Scientist: The surface this nanobody covers combines strands, a helix and loops of a DUF2922 domain-containing protein from Eubacteriales.

Target: MVEKSLVMGFENELGKKVNVSVKDVIDEVTSDKANEIMDLIVSKKVFKTDGGFLVKKVSCGIVTKETTEISIR

Starting binder: QLQLVESGGGLVQPGGSLRLSCEASGFVSGIVLTYWYRQAPGKQRELVAFISDDGRINYADSVKGRFTISRDNAKNTVYLQMNSLRPEDTAIYYCVTIGDESGSFYAYWGKGTPVTVSS

The predicted pose of the binder on its target:
Amino acid sequence: MVEKSLVMGFENELGKKVNVSVKDVIDEVTSDKANEIMDLIVSKKVFKTDGGFLVKKVSCGIVTKETTEISIR
Amino acid sequence: QLQLVESGGGLVQPGGSLRLSCEASGFVSGIVLTYWYRQAPGKQRELVAFISDDGRINYADSVKGRFTISRDNAKNTVYLQMNSLRPEDTAIYYCVTIGDESGSFYAYWGKGTPVTVSS
């Protein structure tokens, strides 16, 4: 079983790294789509962390997890 | 896990009204943001409105004065009241919720609810 998550990395006002993750991404995620989401989060000050608003885009990646089940009797 | 259910879409005449709902269920805690976006065929997605846990609200210029976003914390539901609908509001409307799960932020979105404004 293959699971994909989109992990968007930001920096808050205190310089701490904050990740926002989207689990179970089944659609193709383009660079443009990811940028639009991250730009919204930064430019509109959509939510505040303990270290302030997210102010800077730092990273973006797909994390893939593969699980192969072994049958047990 | 947090689950989102969008509802309230449908076919409506120009000038009509619809109320969209975005209901969060499951392990519902730490919601910090809910927003609506829409996408019509062949067009880029457009942010419609958001509401944060501290009550900050924002609207796209194209919907200001016609749409109202609100939240019912007792039901973990965010509403988008859409008045004075126009054909250009025709799109699939999606809600997105960001939650804080012990210091980790996760975004969830639903399957979308279609809205058609046509005579």

Colleague: All structures here are computer models, and binding effects are predicted from them, not measured. Numbering is sequential along each chain, and residues are the binder's unless marked as the target's.

Scientist: The first trial puts tryptophan in place of Tyr35, which touches target Leu40, and leucine in place of CDR3's Phe105, which covers target Val18, Val20, Phe47 and Thr49. What happens?

Colleague: Computed binding goes down. No reliable pose emerges, so contacts cannot explain why.

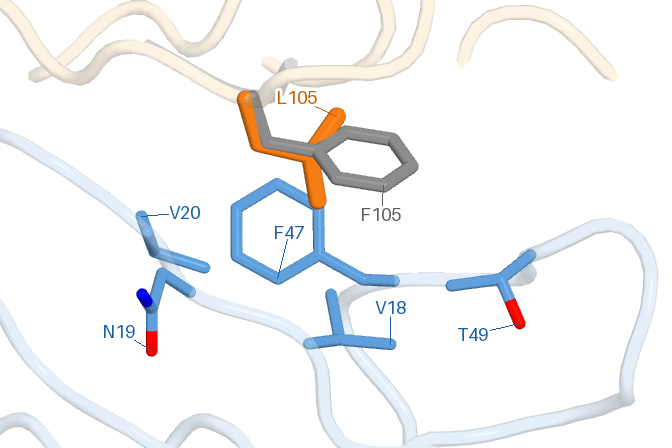
Leucine in place of Phe105 near target Val20 and Phe47, with the old side chain gray, the new orange and target residues blue. Dashes in these pictures mark polar contacts in a single prediction; a bond that most other predictions lack is treated as absent in the text.

Scientist: What about tyrosine in place of both Phe105 and CDR2's Arg56, which hydrogen-bonds to the target backbone at Lys45 and Val46?

Colleague: Predicted affinity is about level, so the start stays. Tyr105 keeps phenylalanine's contacts, while Tyr56 has no stable partner. The edits may be neutral or may cancel.

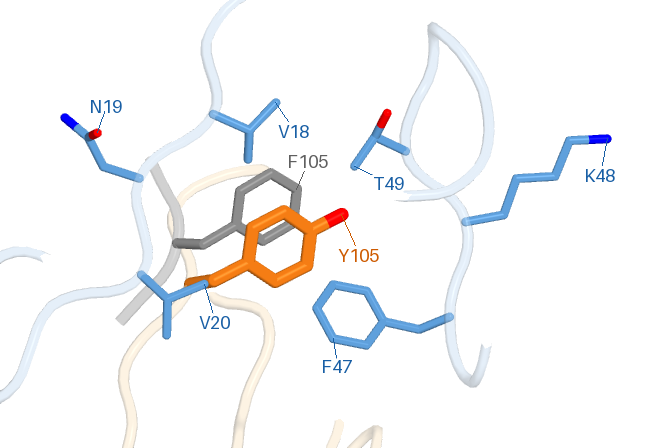
Tyrosine in place of Phe105, near target Val18, Val20 and Phe47.

Scientist: And aspartate in place of Tyr106, which touches target Ser21 and Lys23, with isoleucine in place of Ala107, whose backbone hydrogen-bonds to that serine's?

Colleague: That variant is less likely to bind, by the model. Its pose is uncertain, but branched isoleucine might crowd the backbone pairing.

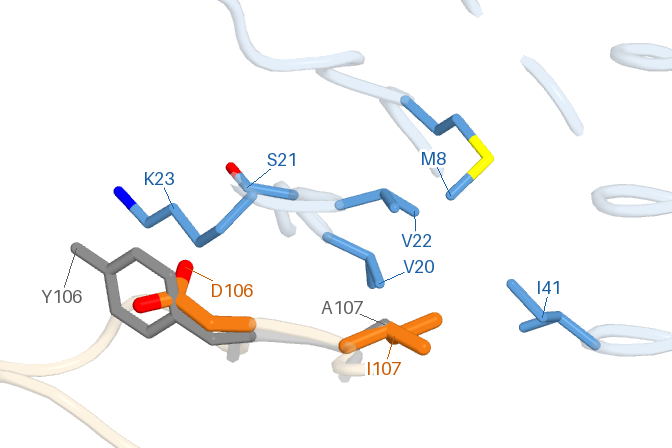
Aspartate and isoleucine in place of Tyr106 and Ala107, near target Ser21 and Lys23.

Scientist: Tryptophan in place of CDR1's Val32, which meets target Phe47, and asparagine in place of Tyr106?

Colleague: Predicted affinity is lower, with no dependable structure to show why.

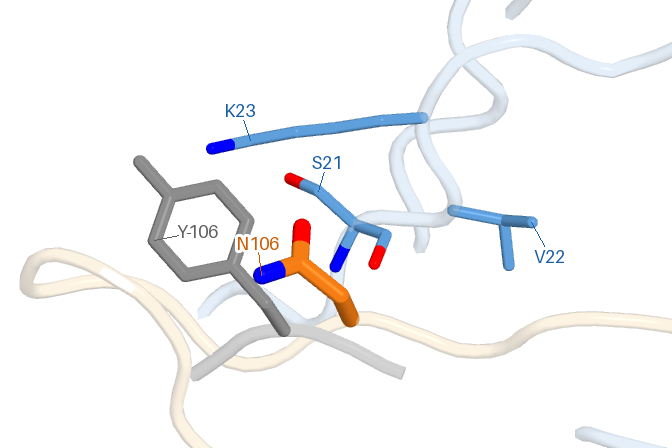
Asparagine in place of Tyr106, near target Ser21 and Lys23.

Scientist: Along the target's strand, what about leucine in place of Phe105 and threonine in place of Tyr106?

Colleague: Computed binding goes down. The pose is unresolved, though removing both rings plausibly buries less surface.

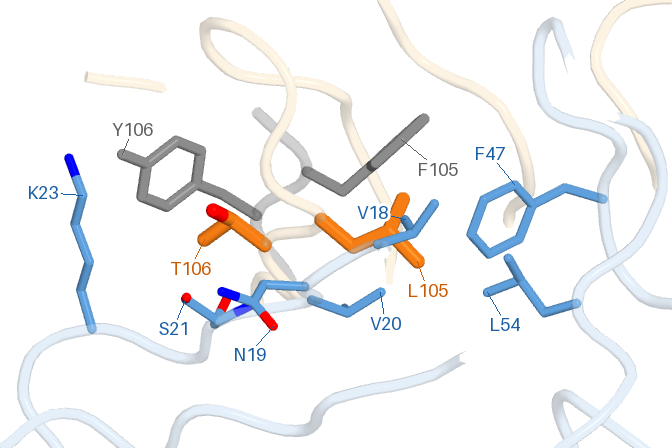
Leucine and threonine in place of Phe105 and Tyr106, overlaid on the earlier pose near target Val20 and Lys23.

Scientist: Threonine in place of CDR2's Ser52, which grazes target Val46, plus tyrosine in place of Phe105?

Colleague: Computed binding goes up, making this the running best. Thr52 rests against target Val46, Tyr105 keeps the ring's contacts, and framework Arg45 meets target Glu36. Threonine's extra methyl may suit the nonpolar valine, but neither edit is tested alone.

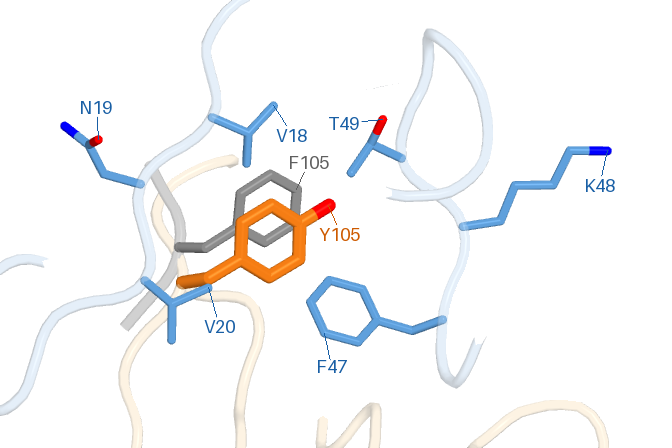
Tyrosine in place of Phe105, beside target Val20, Phe47 and Thr49.

Scientist: Glutamate in place of CDR2's Asn58, which brushes target Lys44, and arginine in place of CDR3's Asp100, which lacks a stable partner?

Colleague: Predicted affinity is higher, and both edits carry forward. Glu58 forms a salt bridge with target Lys44, and Arg100 with target Asp50. Either charge pair could outweigh Arg56's lost hydrogen bond to target Val46.

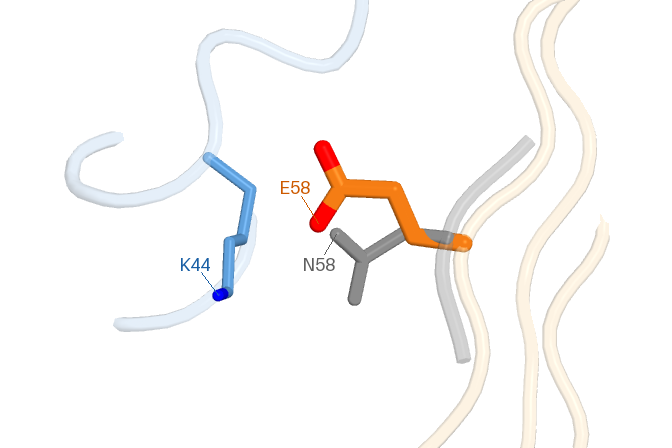
Glutamate in place of Asn58, beside target Lys44.

Scientist: Glycine in place of Ser102 and aspartate in place of Ser104, CDR3 positions without lasting target contacts?

Colleague: Computed binding is essentially unchanged, and the running best stands. Neither new residue engages the target, which probably explains it.

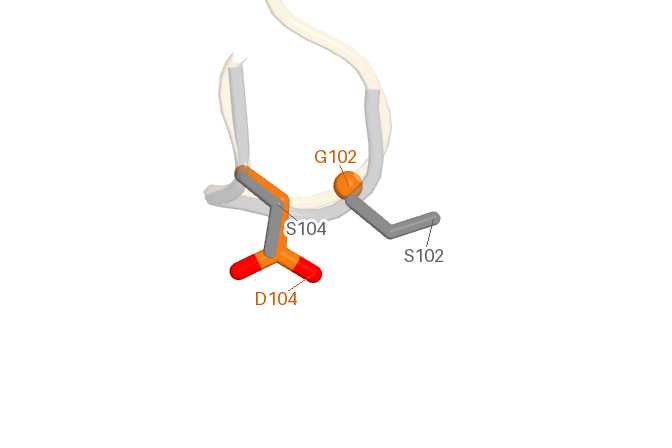
Glycine and aspartate in place of Ser102 and Ser104, with no target residue nearby.

Scientist: Lysine in place of CDR2's Phe50, which lies against target Lys44 and Val46, and arginine in place of Tyr106, beside target Lys23?

Colleague: Computed binding goes down sharply. Lys50 hydrogen-bonds to the target backbone, but the pose shifts, and Tyr35 and Leu47 leave target Leu40. Arg106 and Arg45 sit near target Lys23 and Lys33, respectively, so repulsion may compound the lost packing.

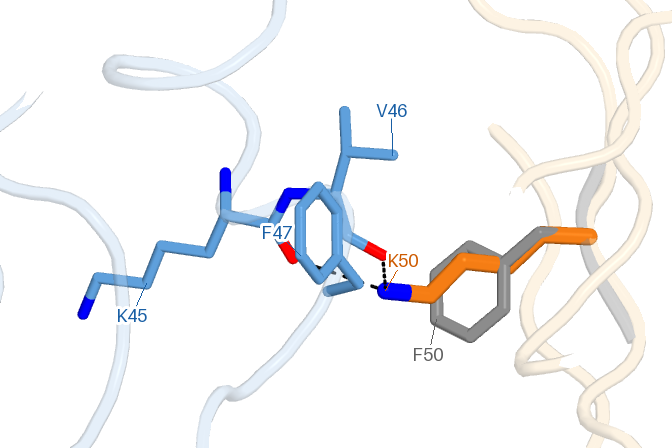
Lysine in place of Phe50 near target Lys45 and Val46, with the old binder overlaid on the new pose.

Scientist: Tyrosine in place of Thr52, against target Val46, and tryptophan in place of Ala107, paired with target Ser21?

Colleague: By the model, this is far less likely to bind. There is no trustworthy pose; tryptophan may be too large for alanine's space.

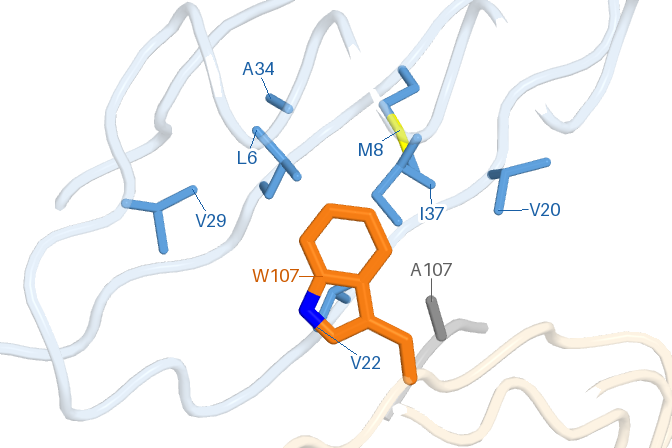
Tryptophan in place of Ala107, near target Val20, Val22 and Ile37.

Scientist: Valine in place of Phe50 and isoleucine in place of Tyr105, whose rings meet target Val46 and Phe47, respectively?

Colleague: Predicted affinity is much lower. Placement is uncertain, but smaller side chains could leave both patches underfilled.

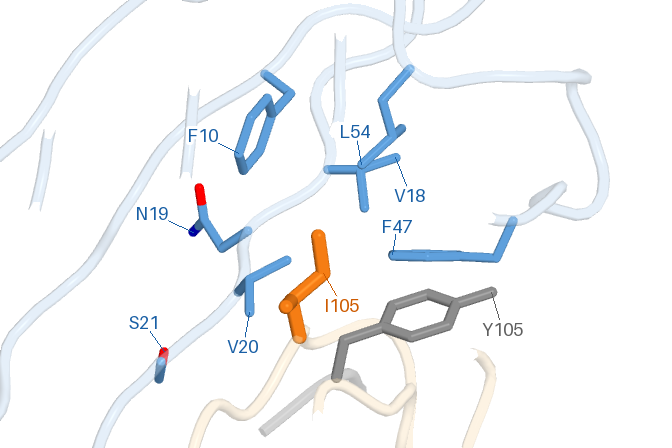
Isoleucine in place of Tyr105, overlaid on the earlier pose near target Val20 and Phe47.

Scientist: Aspartate in place of Glu58, the partner of target Lys44, with glycine in place of the unengaged Ser102?

Colleague: Computed binding goes down. The salt bridge disappears, Phe50 leaves target Lys44, and Thr52 leaves target Val46. Since Gly102 appeared in a neutral trial, aspartate's shorter reach is the likelier cause.

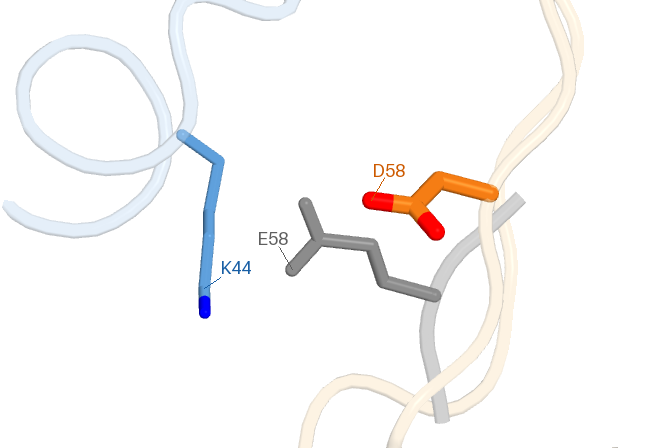
Aspartate in place of Glu58, near target Lys44.

Scientist: Phenylalanine in place of CDR1's Leu33, which touches target Val46, and serine in place of Gly99, which has no regular contact?

Colleague: This is more likely to bind, by the model, and becomes the running best. Phe33 spans target Leu40 and Val46, although Phe50 leaves that valine. Broader hydrophobic coverage may help; Ser99 stays unengaged but could influence CDR3's shape.

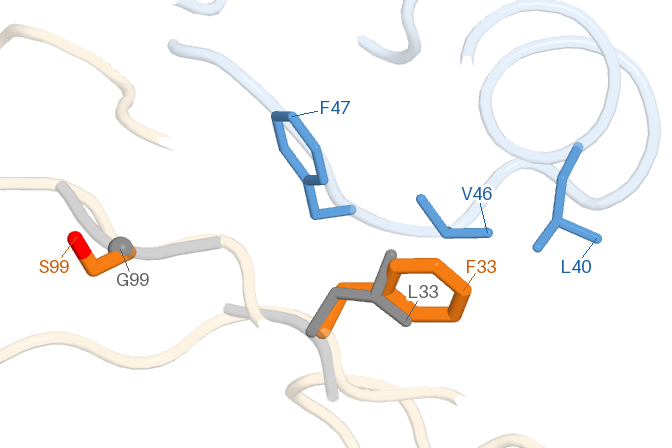
Phenylalanine and serine in place of Leu33 and Gly99, with target Leu40, Val46 and Phe47.

Scientist: Arg56 now bonds to the target backbone at Lys44 and Lys45, while Ile98 touches target Val20, Ile41 and Phe47. What about threonine in place of Arg56 and glutamate in place of Ile98?

Colleague: Predicted affinity is far lower, and no convincing pose forms. Burying a charge among nonpolar residues is probably costly, and lost hydrogen bonds may contribute.

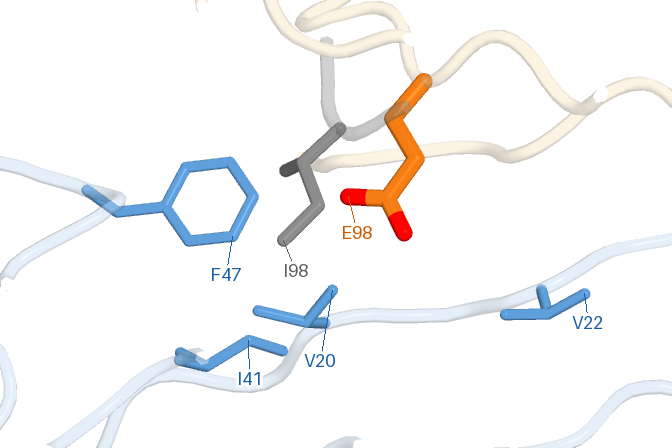
Glutamate in place of Ile98, near target Val20, Ile41 and Phe47.

Scientist: Leucine in place of Phe33, across target Leu40 and Val46, and isoleucine in place of Tyr105, on the patch around target Val20?

Colleague: Computed binding goes down steeply. Leu33 misses target Leu40. Ile105 keeps the backbone bond to target Ser21 but loses target Val18 and Thr49. Both positions seem to miss a ring's breadth.

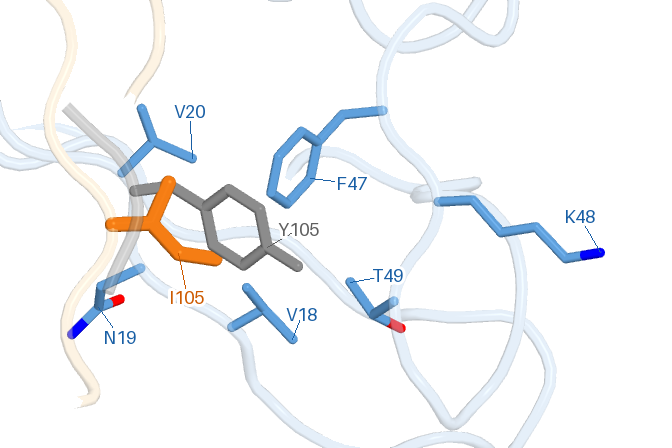
Isoleucine in place of Tyr105, near target Val18, Val20 and Thr49.

Scientist: Valine in place of Tyr35, on target Leu40, and tyrosine in place of Thr52, on target Val46?

Colleague: The model makes this less likely to bind. Tyr52 keeps its partner, but Val35 scarcely reaches target Leu40, and Arg56 loses its bonds to the target backbone. New contacts, including a salt bridge from Glu101 to target Lys23, apparently cannot compensate.

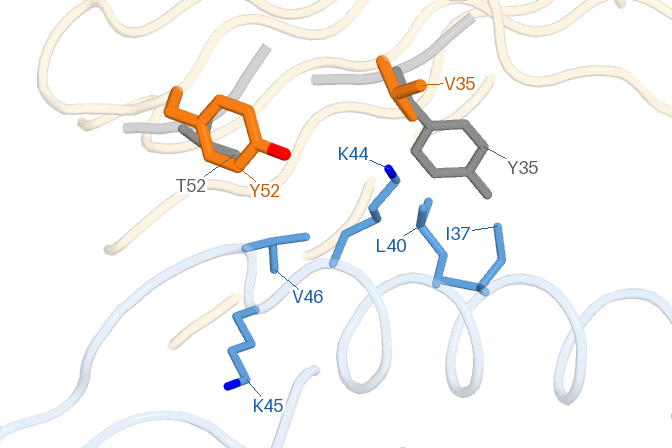
Valine and tyrosine in place of Tyr35 and Thr52, near target Leu40 and Val46.

Scientist: Isoleucine in place of Phe33, on target Leu40 and Val46, and proline in place of Glu58, paired with target Lys44?

Colleague: Predicted affinity is much lower. Ile33 touches target Val46 and Phe47 but misses target Leu40, and Pro58 makes no salt bridge. Phe50, Thr52 and Arg56 also lose contacts, perhaps because proline distorts CDR2.

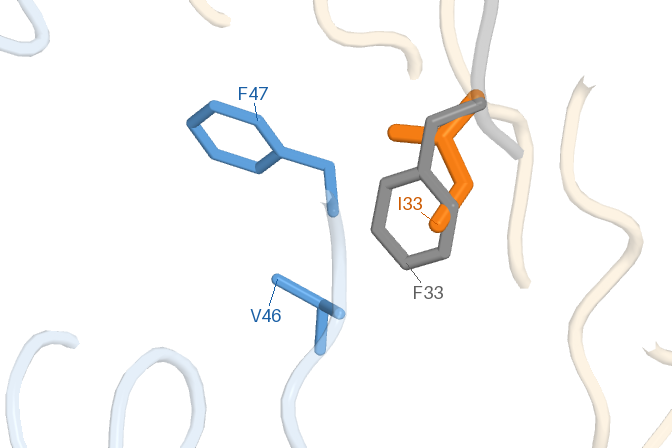
Isoleucine in place of Phe33 near target Val46 and Phe47, with the old binder overlaid on the new pose.

Scientist: Which design ranks highest overall?

Colleague: The one carrying Phe33, Thr52, Glu58, Ser99, Arg100 and Tyr105. Its interface is confidently modelled, and its predicted affinity is far higher than the start's.

Final binder: QLQLVESGGGLVQPGGSLRLSCEASGFVSGIVFTYWYRQAPGKQRELVAFITDDGRIEYADSVKGRFTISRDNAKNTVYLQMNSLRPEDTAIYYCVTISRESGSYYAYWGKGTPVTVSS

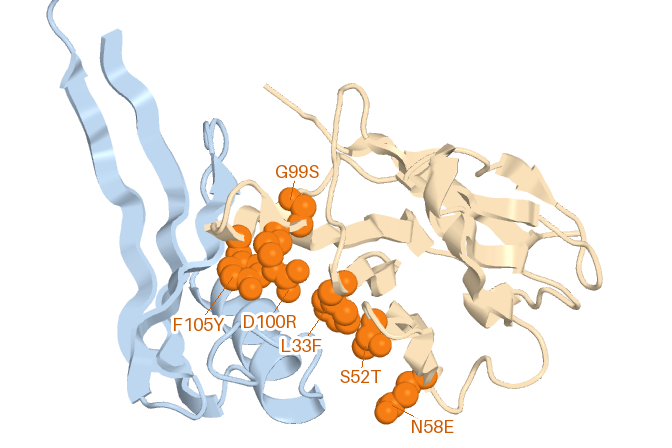
The final complex, with the target pale blue, the binder pale orange and side chains that differ from the start as orange spheres.

Scientist: What does this target want from a binder?

Colleague: Paired edits leave individual contributions uncertain, but the predictions favor broad hydrophobic coverage. That means an aromatic ring at 105 and nonpolar Ile98 over target Val20 and Phe47, rings at 33 and 35 on target Leu40, and compact Thr52 on target Val46. Along the target's strand, they favor aromatic Tyr106 and small Ala107, with the backbones of 105 and 107 bonded to target Ser21.

Around target Lys44, they favor Phe50's ring and a glutamate at 58, long enough for a salt bridge. Arg56 and Arg100 bond to the target's loop backbone, the latter at Lys48 in the final model, though neither is shown to be essential. The predictions argue against shrinking the rings, crowding 107, burying charge at 98, or facing the target's lysines with positive side chains at 50 and 106.